How can a small protein hold on to a patch that mixes greasy side chains with acidic ones, and has a basic loop beside it? That is the problem posed by one face of archease, a protein from Archaea. A binder here must cover the greasy part, answer charges of both signs, and leave few polar groups without partners. Every structure and every gain or loss of binding described here is computed; none has been measured.

Target, archease: MRAMQKRLSPAVKKGVVEGMSGTCGGFELLPHTADIMVRAKGRSIEEAFSNAAVGMYEVMTSVASIEPLEDREVVAEGFDLENLLYNFLENLLVLLDTEGFLVSRVKSLRISKTEEGYRLTAVVSGERFSPDKHESRVLVKAITYHEMRIYREDNCYVVEYVPDI

Binder, starting design, 64 residues: RRYRFDYVSLFRYFRKLLKRLGNPEEAMEVLYRRLYFIGKEDGFDEREIAEFVLAFFFEFERRR

The predicted pose of the binder on its target:
Amino acid sequence: MRAMQKRLSPAVKKGVVEGMSGTCGGFELLPHTADIMVRAKGRSIEEAFSNAAVGMYEVMTSVASIEPLEDREVVAEGFDLENLLYNFLENLLVLLDTEGFLVSRVKSLRISKTEEGYRLTAVVSGERFSPDKHESRVLVKAITYHEMRIYREDNCYVVEYVPDI
Amino acid sequence: RRYRFDYVSLFRYFRKLLKRLGNPEEAMEVLYRRLYFIGKEDGFDEREIAEFVLAFFFEFERRR
Repeated sequence: MRAMQKRLSPAVKKGVVEGMSGTCGGFELLPHTADIMVRAKGRSIEEAFSNAAVGMYEVMTSVASIEPLEDREVVAEGFDLENLLYNFLENLLVLLDTEGFLVSRVKSLRISKTEEGYRLTAVVSGERFSPDKHESRVLVKAITYHEMRIYREDNCYVVEYVPDI
Repeated sequence: RRYRFDYVSLFRYFRKLLKRLGNPEEAMEVLYRRLYFIGKEDGFDEREIAEFVLAFFFEFERRR
């Protein structure tokens, strides 16, 4: 049988993943019952969103194995910041499903206020999935609003969400 | 073992597939592949997944 375990959850210690503790940056994967919470930080909301996006891929594979060989443009809109984050992450899953594209880095990300809410434009870098190269951990089945929070803590923007796995 | 897929979320996702691909048949193929991976892990066989995808497509077209 397939031994596809959720090893990431038990092996992820707070602040150990990515080694960015002590700064306003990076992401961490936290155990959350049978799922995993992504908590990301940034000095700006754009940086926090960027780190939240890369964290989603760490759930599914080792981001360290993803070479930033190709760029893709991603656009999202939302009526508030949570809806914007939801749509951004879902658009990344669409990119994964249609092209097999894995993201290891966000080269740029801008959030602009609009009449109806927000618009996000990003350039992400990565490569197409290869079974000989990239680990298959778990699949993110869907983005949800469950425990999705966007808030400030000290001088940091924090983004938290629990993808359906 | 009898999971139900959320039609509201799938409508939104499928609409995004259509927008990106521009072709309903390609969008249906991508949807099938995604639900295949999810459904196999949840104990659904290929026939159950195919039947769900067909029912979903009829419902999606009915609501257009």

Where do those features lie? On the target, Val94 and Leu95 supply greasy surface on a helix, with Glu90, Asp97 and Glu99 as acidic neighbors and Thr98 among them. A nearby loop brings Leu139 and the basic Lys141. The binder lays its first two helices against this site, and the starting design serves as the first running best.

Is binding lost with Tyr13Lys, a replacement in the binder's first helix?

Result: Yes, binding is predicted to decline sharply, and the running best stands. Tyr13 packs against the target's Val94 and hydrogen-bonds to Asp97. With Lys13 the model finds no docked arrangement it trusts. Lysine's charge could suit Asp97, but it probably makes a poorer partner than an aromatic ring for Val94.

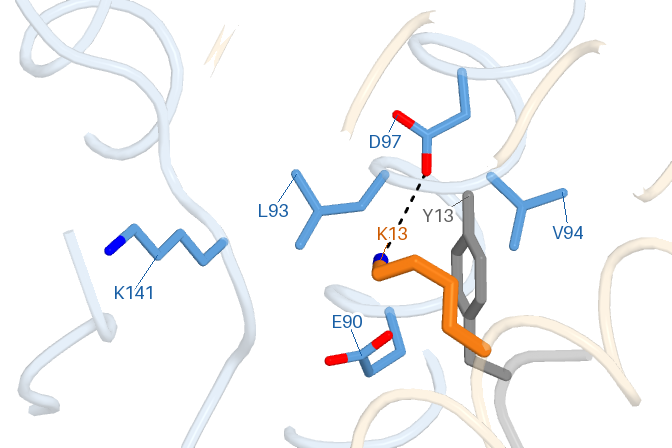
Close-up of Tyr13Lys with target residues Glu90, Leu93, Val94, Asp97 and Lys141; the old side chain is gray, the new one orange and the target's residues blue. Only one of the repeated predictions is pictured each time, with dashes for its possible hydrogen bonds; only those that persist from model to model count as bonds in the text.

Does the Arg12Met and Arg20Glu variant, with both replacements in the first helix, retain less affinity for the target than the running best?

Result: Yes, it is predicted to retain much less, so neither replacement is kept. Arg12 pairs with the target's Glu90 and also contacts Tyr86, while Arg20 pairs with Glu99 and contacts Thr98. The mutant has no reliable predicted pose. Putting Glu20 near an acidic residue likely invites repulsion, though the two replacements cannot be judged separately.

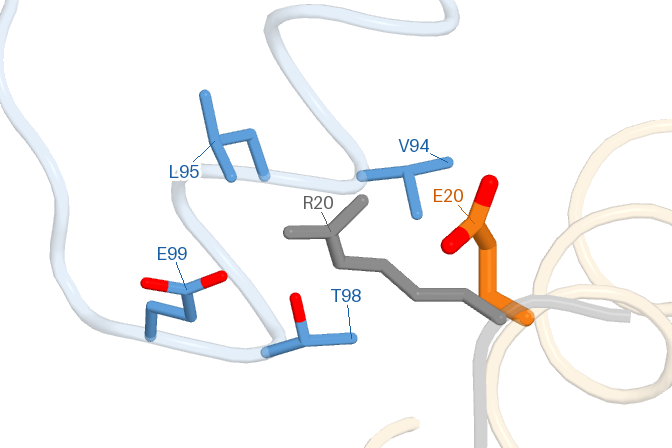
Close-up of Arg20Glu with target residues Val94, Leu95, Thr98 and Glu99.

If we make Arg12Met in the first helix together with Arg34Thr, Ile38Leu and Glu41Ile in the second, do we lose affinity?

Result: Yes, affinity is predicted to fall a long way, and the running best remains. Arg34 forms a salt bridge with the target's Asp97, and its side chain hydrogen-bonds to the backbone of Val140 and Lys141. Ile38 packs on Lys141; Glu41 has no steady contact. The model cannot place this mutant with confidence. Threonine's lack of charge may contribute, but four changes at once hide the cause.

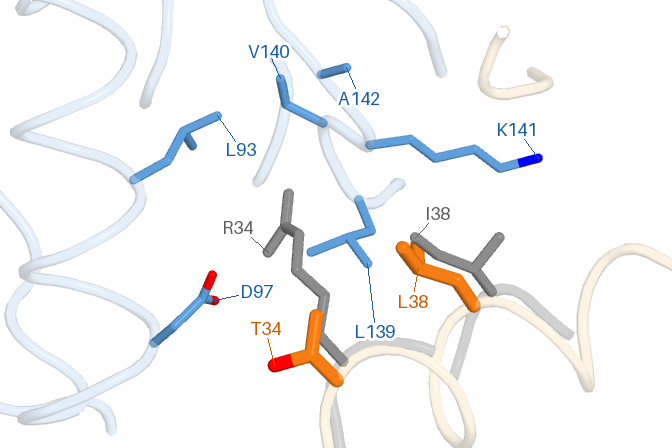
Close-up of Arg34Thr and Ile38Leu, laid onto the earlier design's pose, with target residues Leu93, Asp97, Leu139, Val140, Lys141 and Ala142.

Does Arg20Tyr, in the first helix, give this binder better affinity for the target than the running best has?

Result: Yes, better affinity is predicted, and Tyr20 is carried forward. Arg20 offers a salt bridge to the target's Glu99 and contacts with Thr98. Tyr20 gives up the salt bridge but keeps a hydrogen bond to Glu99, and it packs on Val94, Leu95 and Thr98. An aromatic ring probably suits this mostly greasy spot better than a charged chain. Tyr13 also gains contacts, with Glu90 and the backbone of Leu93.

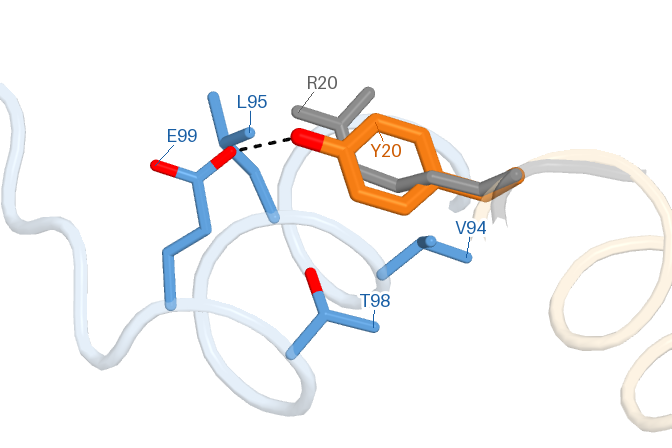
Close-up of Arg20Tyr with target residues Val94, Leu95, Thr98 and Glu99.

Is binding lost with Leu17Thr, one more replacement in the first helix?

Result: Yes, binding is predicted to decline, and Leu17 stays. Leu17 packs on the target's Val94, whereas Thr17 makes only glancing contact with Val94 and Thr98. Lys16 and Tyr20 lose their packing on Val94 too, and Tyr13 loses its hydrogen bond to the backbone of Leu93. The smaller, more polar side chain likely covers the greasy surface less well.

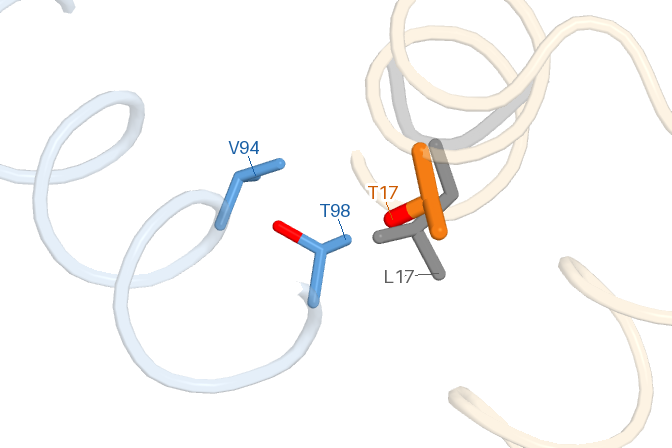
Close-up of Leu17Thr with target residues Val94 and Thr98.

Does the Tyr13Leu and Leu17Ala variant retain less affinity for the target than the running best?

Result: Yes, much less is predicted to remain, and both replacements are dropped. Tyr13 packs on the target's Glu90 and Val94 and hydrogen-bonds to Asp97 and to the backbone of Leu93; Leu17 packs on Val94. No dependable pose emerges for the mutant. Leucine is greasy but cannot replace tyrosine's hydrogen bonds, and alanine is small, so either change may be harmful.

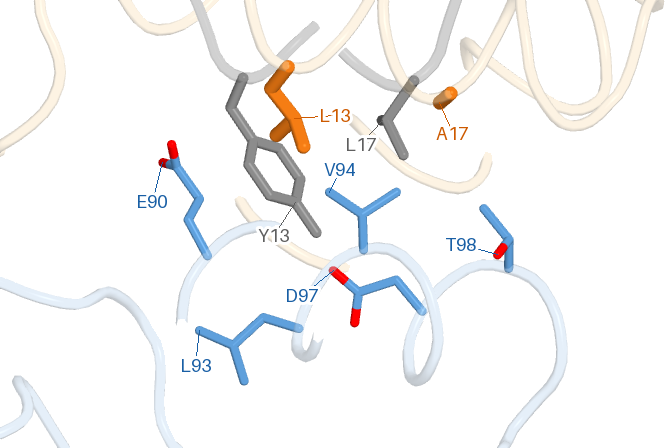
Close-up of Tyr13Leu and Leu17Ala with target residues Glu90, Leu93, Val94, Asp97 and Thr98.

If we make Tyr20Asn, do we lose affinity?

Result: Yes, affinity is predicted to fall heavily, and Tyr20 stays. Asn20 still packs on the target's Val94 but loses Leu95, Thr98 and the hydrogen bond to Glu99. Elsewhere, Tyr13 loses its bond to the backbone of Leu93, and Lys16 its bond to Asn87. Asparagine is smaller and has no aromatic ring, which probably leaves the patch poorly covered.

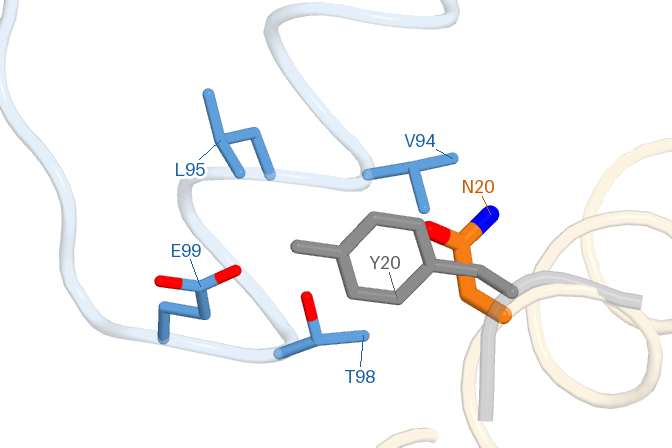
Close-up of Tyr20Asn with target residues Val94, Leu95, Thr98 and Glu99.

Does Leu17His give this binder better affinity for the target than the running best has?

Result: No, much poorer affinity is predicted, and Leu17 is retained. Leu17 rests on the target's Val94; with His17 the model no longer settles on a credible complex. Histidine is more polar than leucine, so it is likely a weaker match for valine.

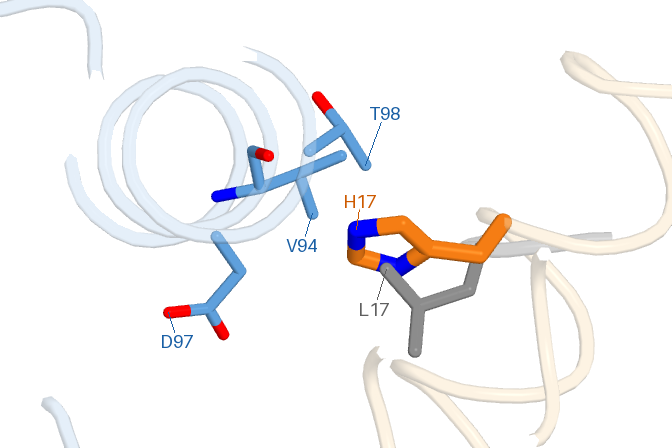
Close-up of Leu17His, laid onto the earlier design's pose, with target residues Val94, Asp97 and Thr98.

Is binding lost with Lys16His, Leu17Gln and Leu21Thr in the first helix plus Arg34Asn in the second?

Result: Yes, a severe loss is predicted, and the running best is unchanged. Lys16 pairs with the target's Glu90 and hydrogen-bonds to Asn87 and Asn91. Leu17 covers Val94, Leu21 covers Thr98, and Arg34 bridges to Asp97 while bonding to the loop's backbone. The mutant yields no trustworthy pose. Losing both charge and greasy surface may explain this, but no single replacement can be blamed.

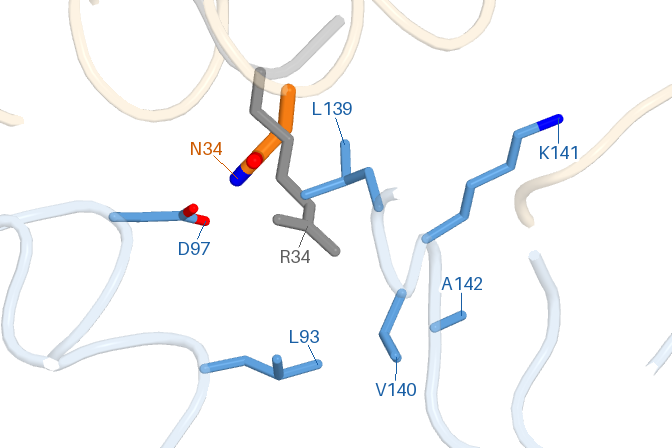
Close-up of Arg34Asn, laid onto the earlier design's pose, with target residues Leu93, Asp97, Leu139, Val140, Lys141 and Ala142.

Does the variant with Ser9His in the first helix and Arg34Lys in the second retain less affinity for the target than the running best?

Result: No, it is predicted to hold more, and both replacements are carried forward. Ser9 has no steady contact, while His9 hydrogen-bonds to the target's Tyr86. Lys34 keeps the salt bridge with Asp97 and a bond to the backbone of Lys141, though not the one to Val140. Retaining the positive charge probably helps preserve this site, but the gain belongs to the pair.

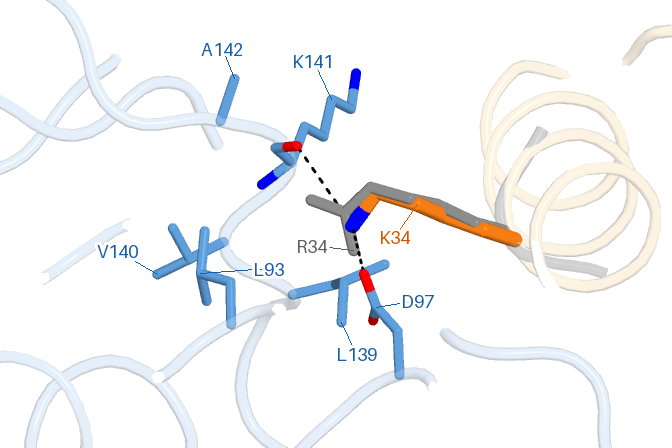
Close-up of Arg34Lys with target residues Leu93, Asp97, Leu139, Val140, Lys141 and Ala142.

If we make Lys34Glu, do we lose affinity?

Result: Yes, a large fall is predicted, and Lys34 stays. Lys34 forms a salt bridge with the target's Asp97 and bonds to the backbone of Lys141. Glu34 leaves the model without a convincing pose. Two negative charges would face each other here, and their repulsion is the likely reason.

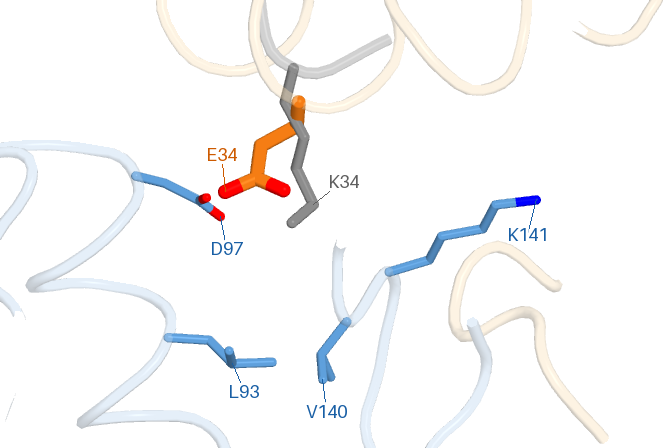
Close-up of Lys34Glu, laid onto the earlier design's pose, with target residues Leu93, Asp97, Val140 and Lys141.

Does Tyr36Asn, in the second helix, give this binder better affinity for the target than the running best has?

Result: No, poorer affinity is predicted, and Tyr36 is kept. Neither Tyr36 nor Asn36 touches the target steadily, so direct contact does not explain the loss. Other contacts do shift: Tyr13 loses Glu90 and the backbone of Leu93, and Asp42 loses its salt bridge with Lys141. Tyr20 gains packing on Glu99, and Phe37 on Leu139.

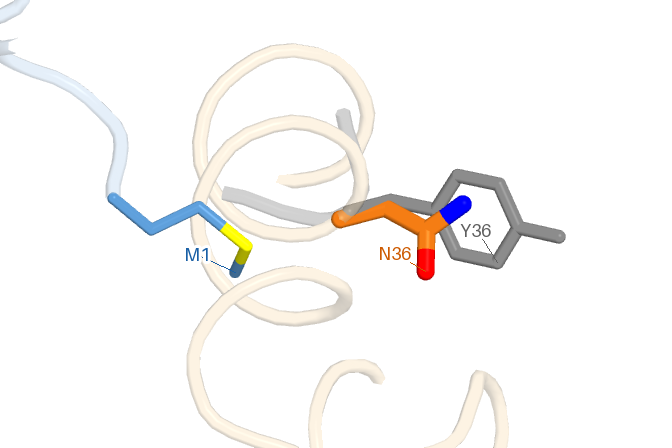
Close-up of Tyr36Asn with target residue Met1.

Is binding lost with Arg12Gly in the first helix, Asn23Ser in a loop, and Arg33Gln and Phe37Ile in the second helix?

Result: No, binding is predicted to be about the same, and the running best is not replaced. Gly12 gives up the salt bridge with the target's Glu90 and the contacts with Tyr86. Gln33 loses Arg33's hydrogen bond to the backbone of Asp97. Ile37 grazes Leu139, and residue 23 makes no steady contact either way. Lys16 adds packing on Asn87 and Asn91 but loses its bond to Asn91. Gains and losses may offset one another.

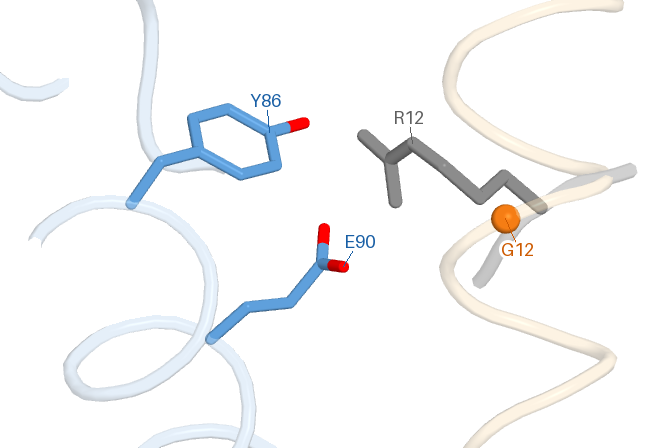
Close-up of Arg12Gly with target residues Tyr86 and Glu90.

Does the variant with Arg4Tyr in a loop, Val8Asn in the first helix, and Tyr32Leu and Phe37Ile in the second retain less affinity for the target than the running best?

Result: No, it is predicted to hold more, and all four replacements are carried forward. Positions 4, 8 and 32 have no steady target contact before or after, and Ile37 only brushes Leu139. Tyr13 gains packing on Asp97 and a hydrogen bond to the backbone of Val94, while His9 loses its bond to Tyr86. The contacts do not show which replacement matters.

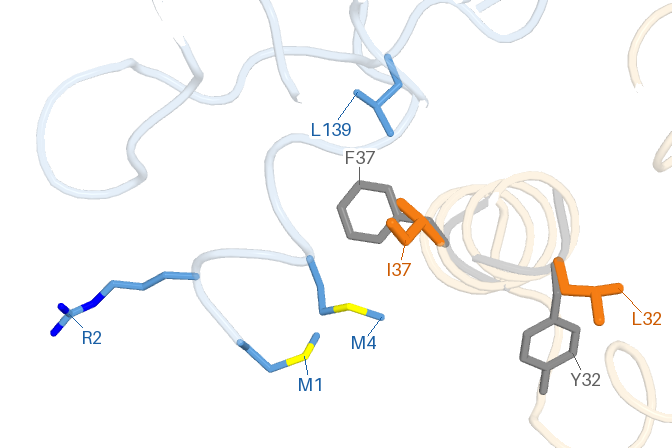
Close-up of Phe37Ile and Tyr32Leu with target residues Met1, Arg2, Met4 and Leu139.

If we make Phe5Trp in a loop, His9Ile and Leu21Tyr in the first helix, and Glu41Val in the second, do we lose affinity?

Result: Yes, affinity is predicted to fall greatly, and none of the four is kept. Trp5 still packs on the target's Lys141, and Tyr21 on Thr98. Ile9 loses His9's light contacts, and Val41 loses Glu41's packing on Leu139. The whole pose shifts, costing Tyr13 its packing on Asp97 and Val30 its packing on Thr98. The larger aromatic side chains may force that shift, but the cause is not isolated.

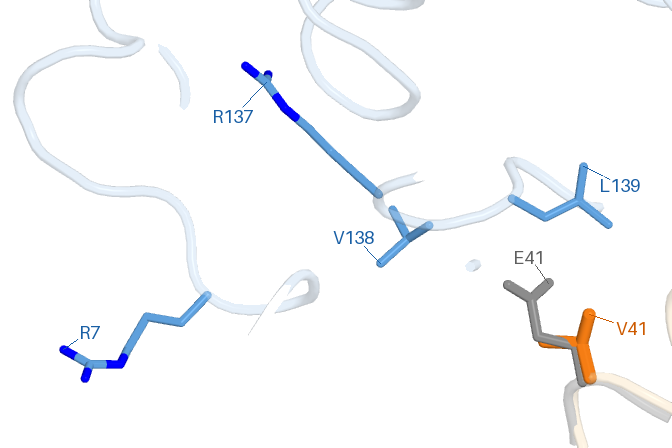
Close-up of Glu41Val with target residues Arg7, Arg137, Val138 and Leu139.

Does Ile38Pro, in the second helix, give this binder better affinity for the target than the running best has?

Result: No, far poorer affinity is predicted, and Ile38 stays. Both side chains pack on the target's Lys141, so that contact is not the difference. Phe5 loses Lys141, Tyr13 loses its packing on Asp97, and Asp42 loses its salt bridge with Lys141. Proline fits badly within a helix, which probably disturbs the surrounding structure.

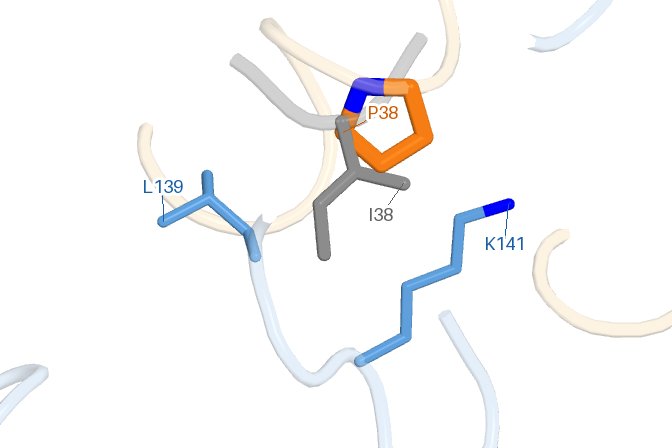
Close-up of Ile38Pro with target residues Leu139 and Lys141.

Is binding lost with Tyr36Leu in the second helix and Phe44Val in a loop?

Result: Yes, binding is predicted to decline, and both original residues remain. Neither position touches the target steadily, before or after. Phe5 loses its packing on Lys141, and Tyr13 loses Glu90 and the backbone of Leu93. New contacts from Tyr3, Tyr4 and His9 do not make up for this in the prediction. Reduced aromatic bulk inside the binder may matter, but the contacts cannot settle it.

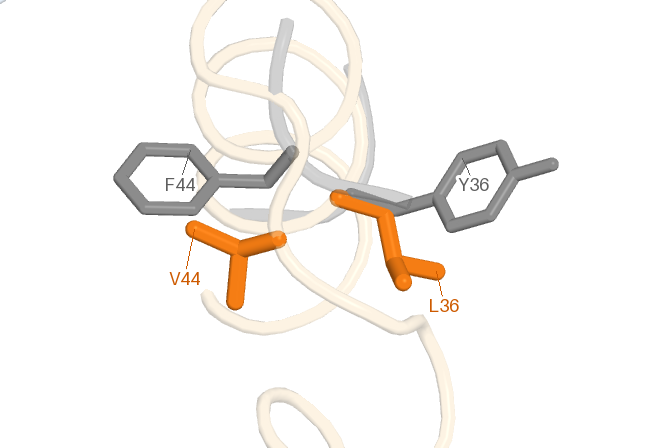
Close-up of Phe44Val and Tyr36Leu, with no target residue close enough to be drawn.

Does the Arg47Glu variant, changed in the third helix, retain less affinity for the target than the running best?

Result: No, it is predicted to retain about the same, and the running best stays in place. Neither Arg47 nor Glu47 has a steady target contact, so even a reversal of charge appears to matter little here.

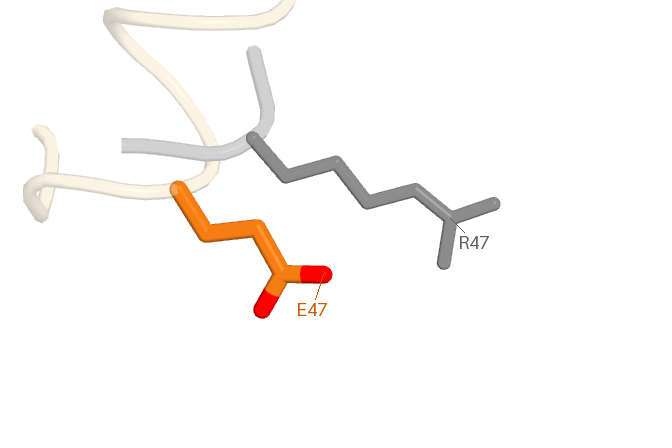
Close-up of Arg47Glu, with no target residue close enough to be drawn.

If we make Tyr7Phe in the first helix and Ala50Arg in the third, do we lose affinity?

Result: No, affinity is predicted to be roughly kept, and the running best is again not replaced. Neither position has a steady target contact before or after, which fits the small effect.

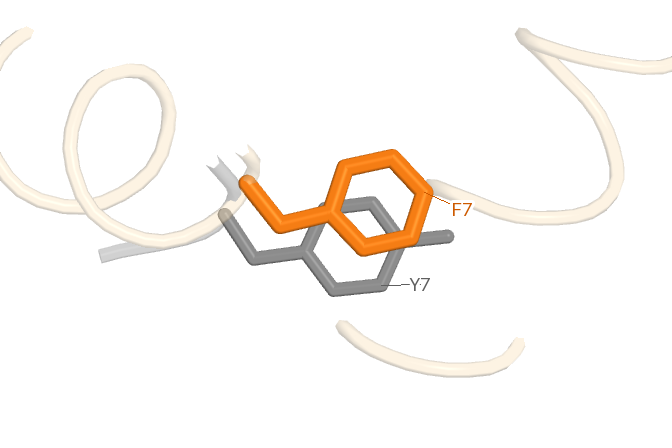
Close-up of Tyr7Phe, with no target residue close enough to be drawn.

Which design finishes as the overall best? It is the one that took on Arg4Tyr, Val8Asn, Tyr32Leu and Phe37Ile, on top of Arg20Tyr, Ser9His and Arg34Lys. It is predicted to bind far better than the starting design, with a confident modelled interface.

Final design: RRYYFDYNHLFRYFRKLLKYLGNPEEAMEVLLRKLYIIGKEDGFDEREIAEFVLAFFFEFERRR

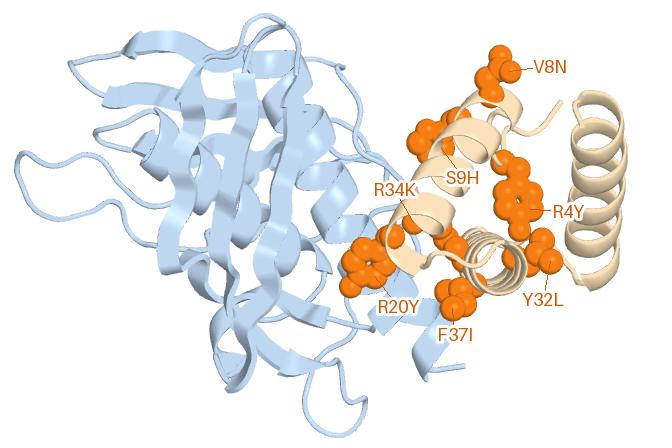
The whole final complex, with the target pale blue, the binder pale orange, and the side chains that differ from the start shown as orange spheres.

What, then, does this target want from a binder? The predictions favor a first helix that sets tyrosine at 13 and 20 and leucine at 17 against Val94 and its neighbors. Both tyrosines combine an aromatic surface with hydrogen bonds, reaching Asp97 from 13 and Glu99 from 20. Position 17 calls for a greasy side chain: threonine and histidine each do worse there on their own.

At position 34 the predictions favor a positive charge facing Asp97. Glutamate alone is strongly disfavored, and the uncharged replacements fail only in company with others. Lys16 looks useful beside Glu90, though it is never tested alone. Arg12 seems less essential, since its loss is tolerated in one group of replacements.

What should be avoided? Proline at 38 is one clear case, and acidic side chains facing Glu99 or Asp97 are another, with the evidence at Glu99 clouded by a second replacement. Tyr36 also deserves care although it does not touch the target, while positions 7, 47 and 50 appear more forgiving.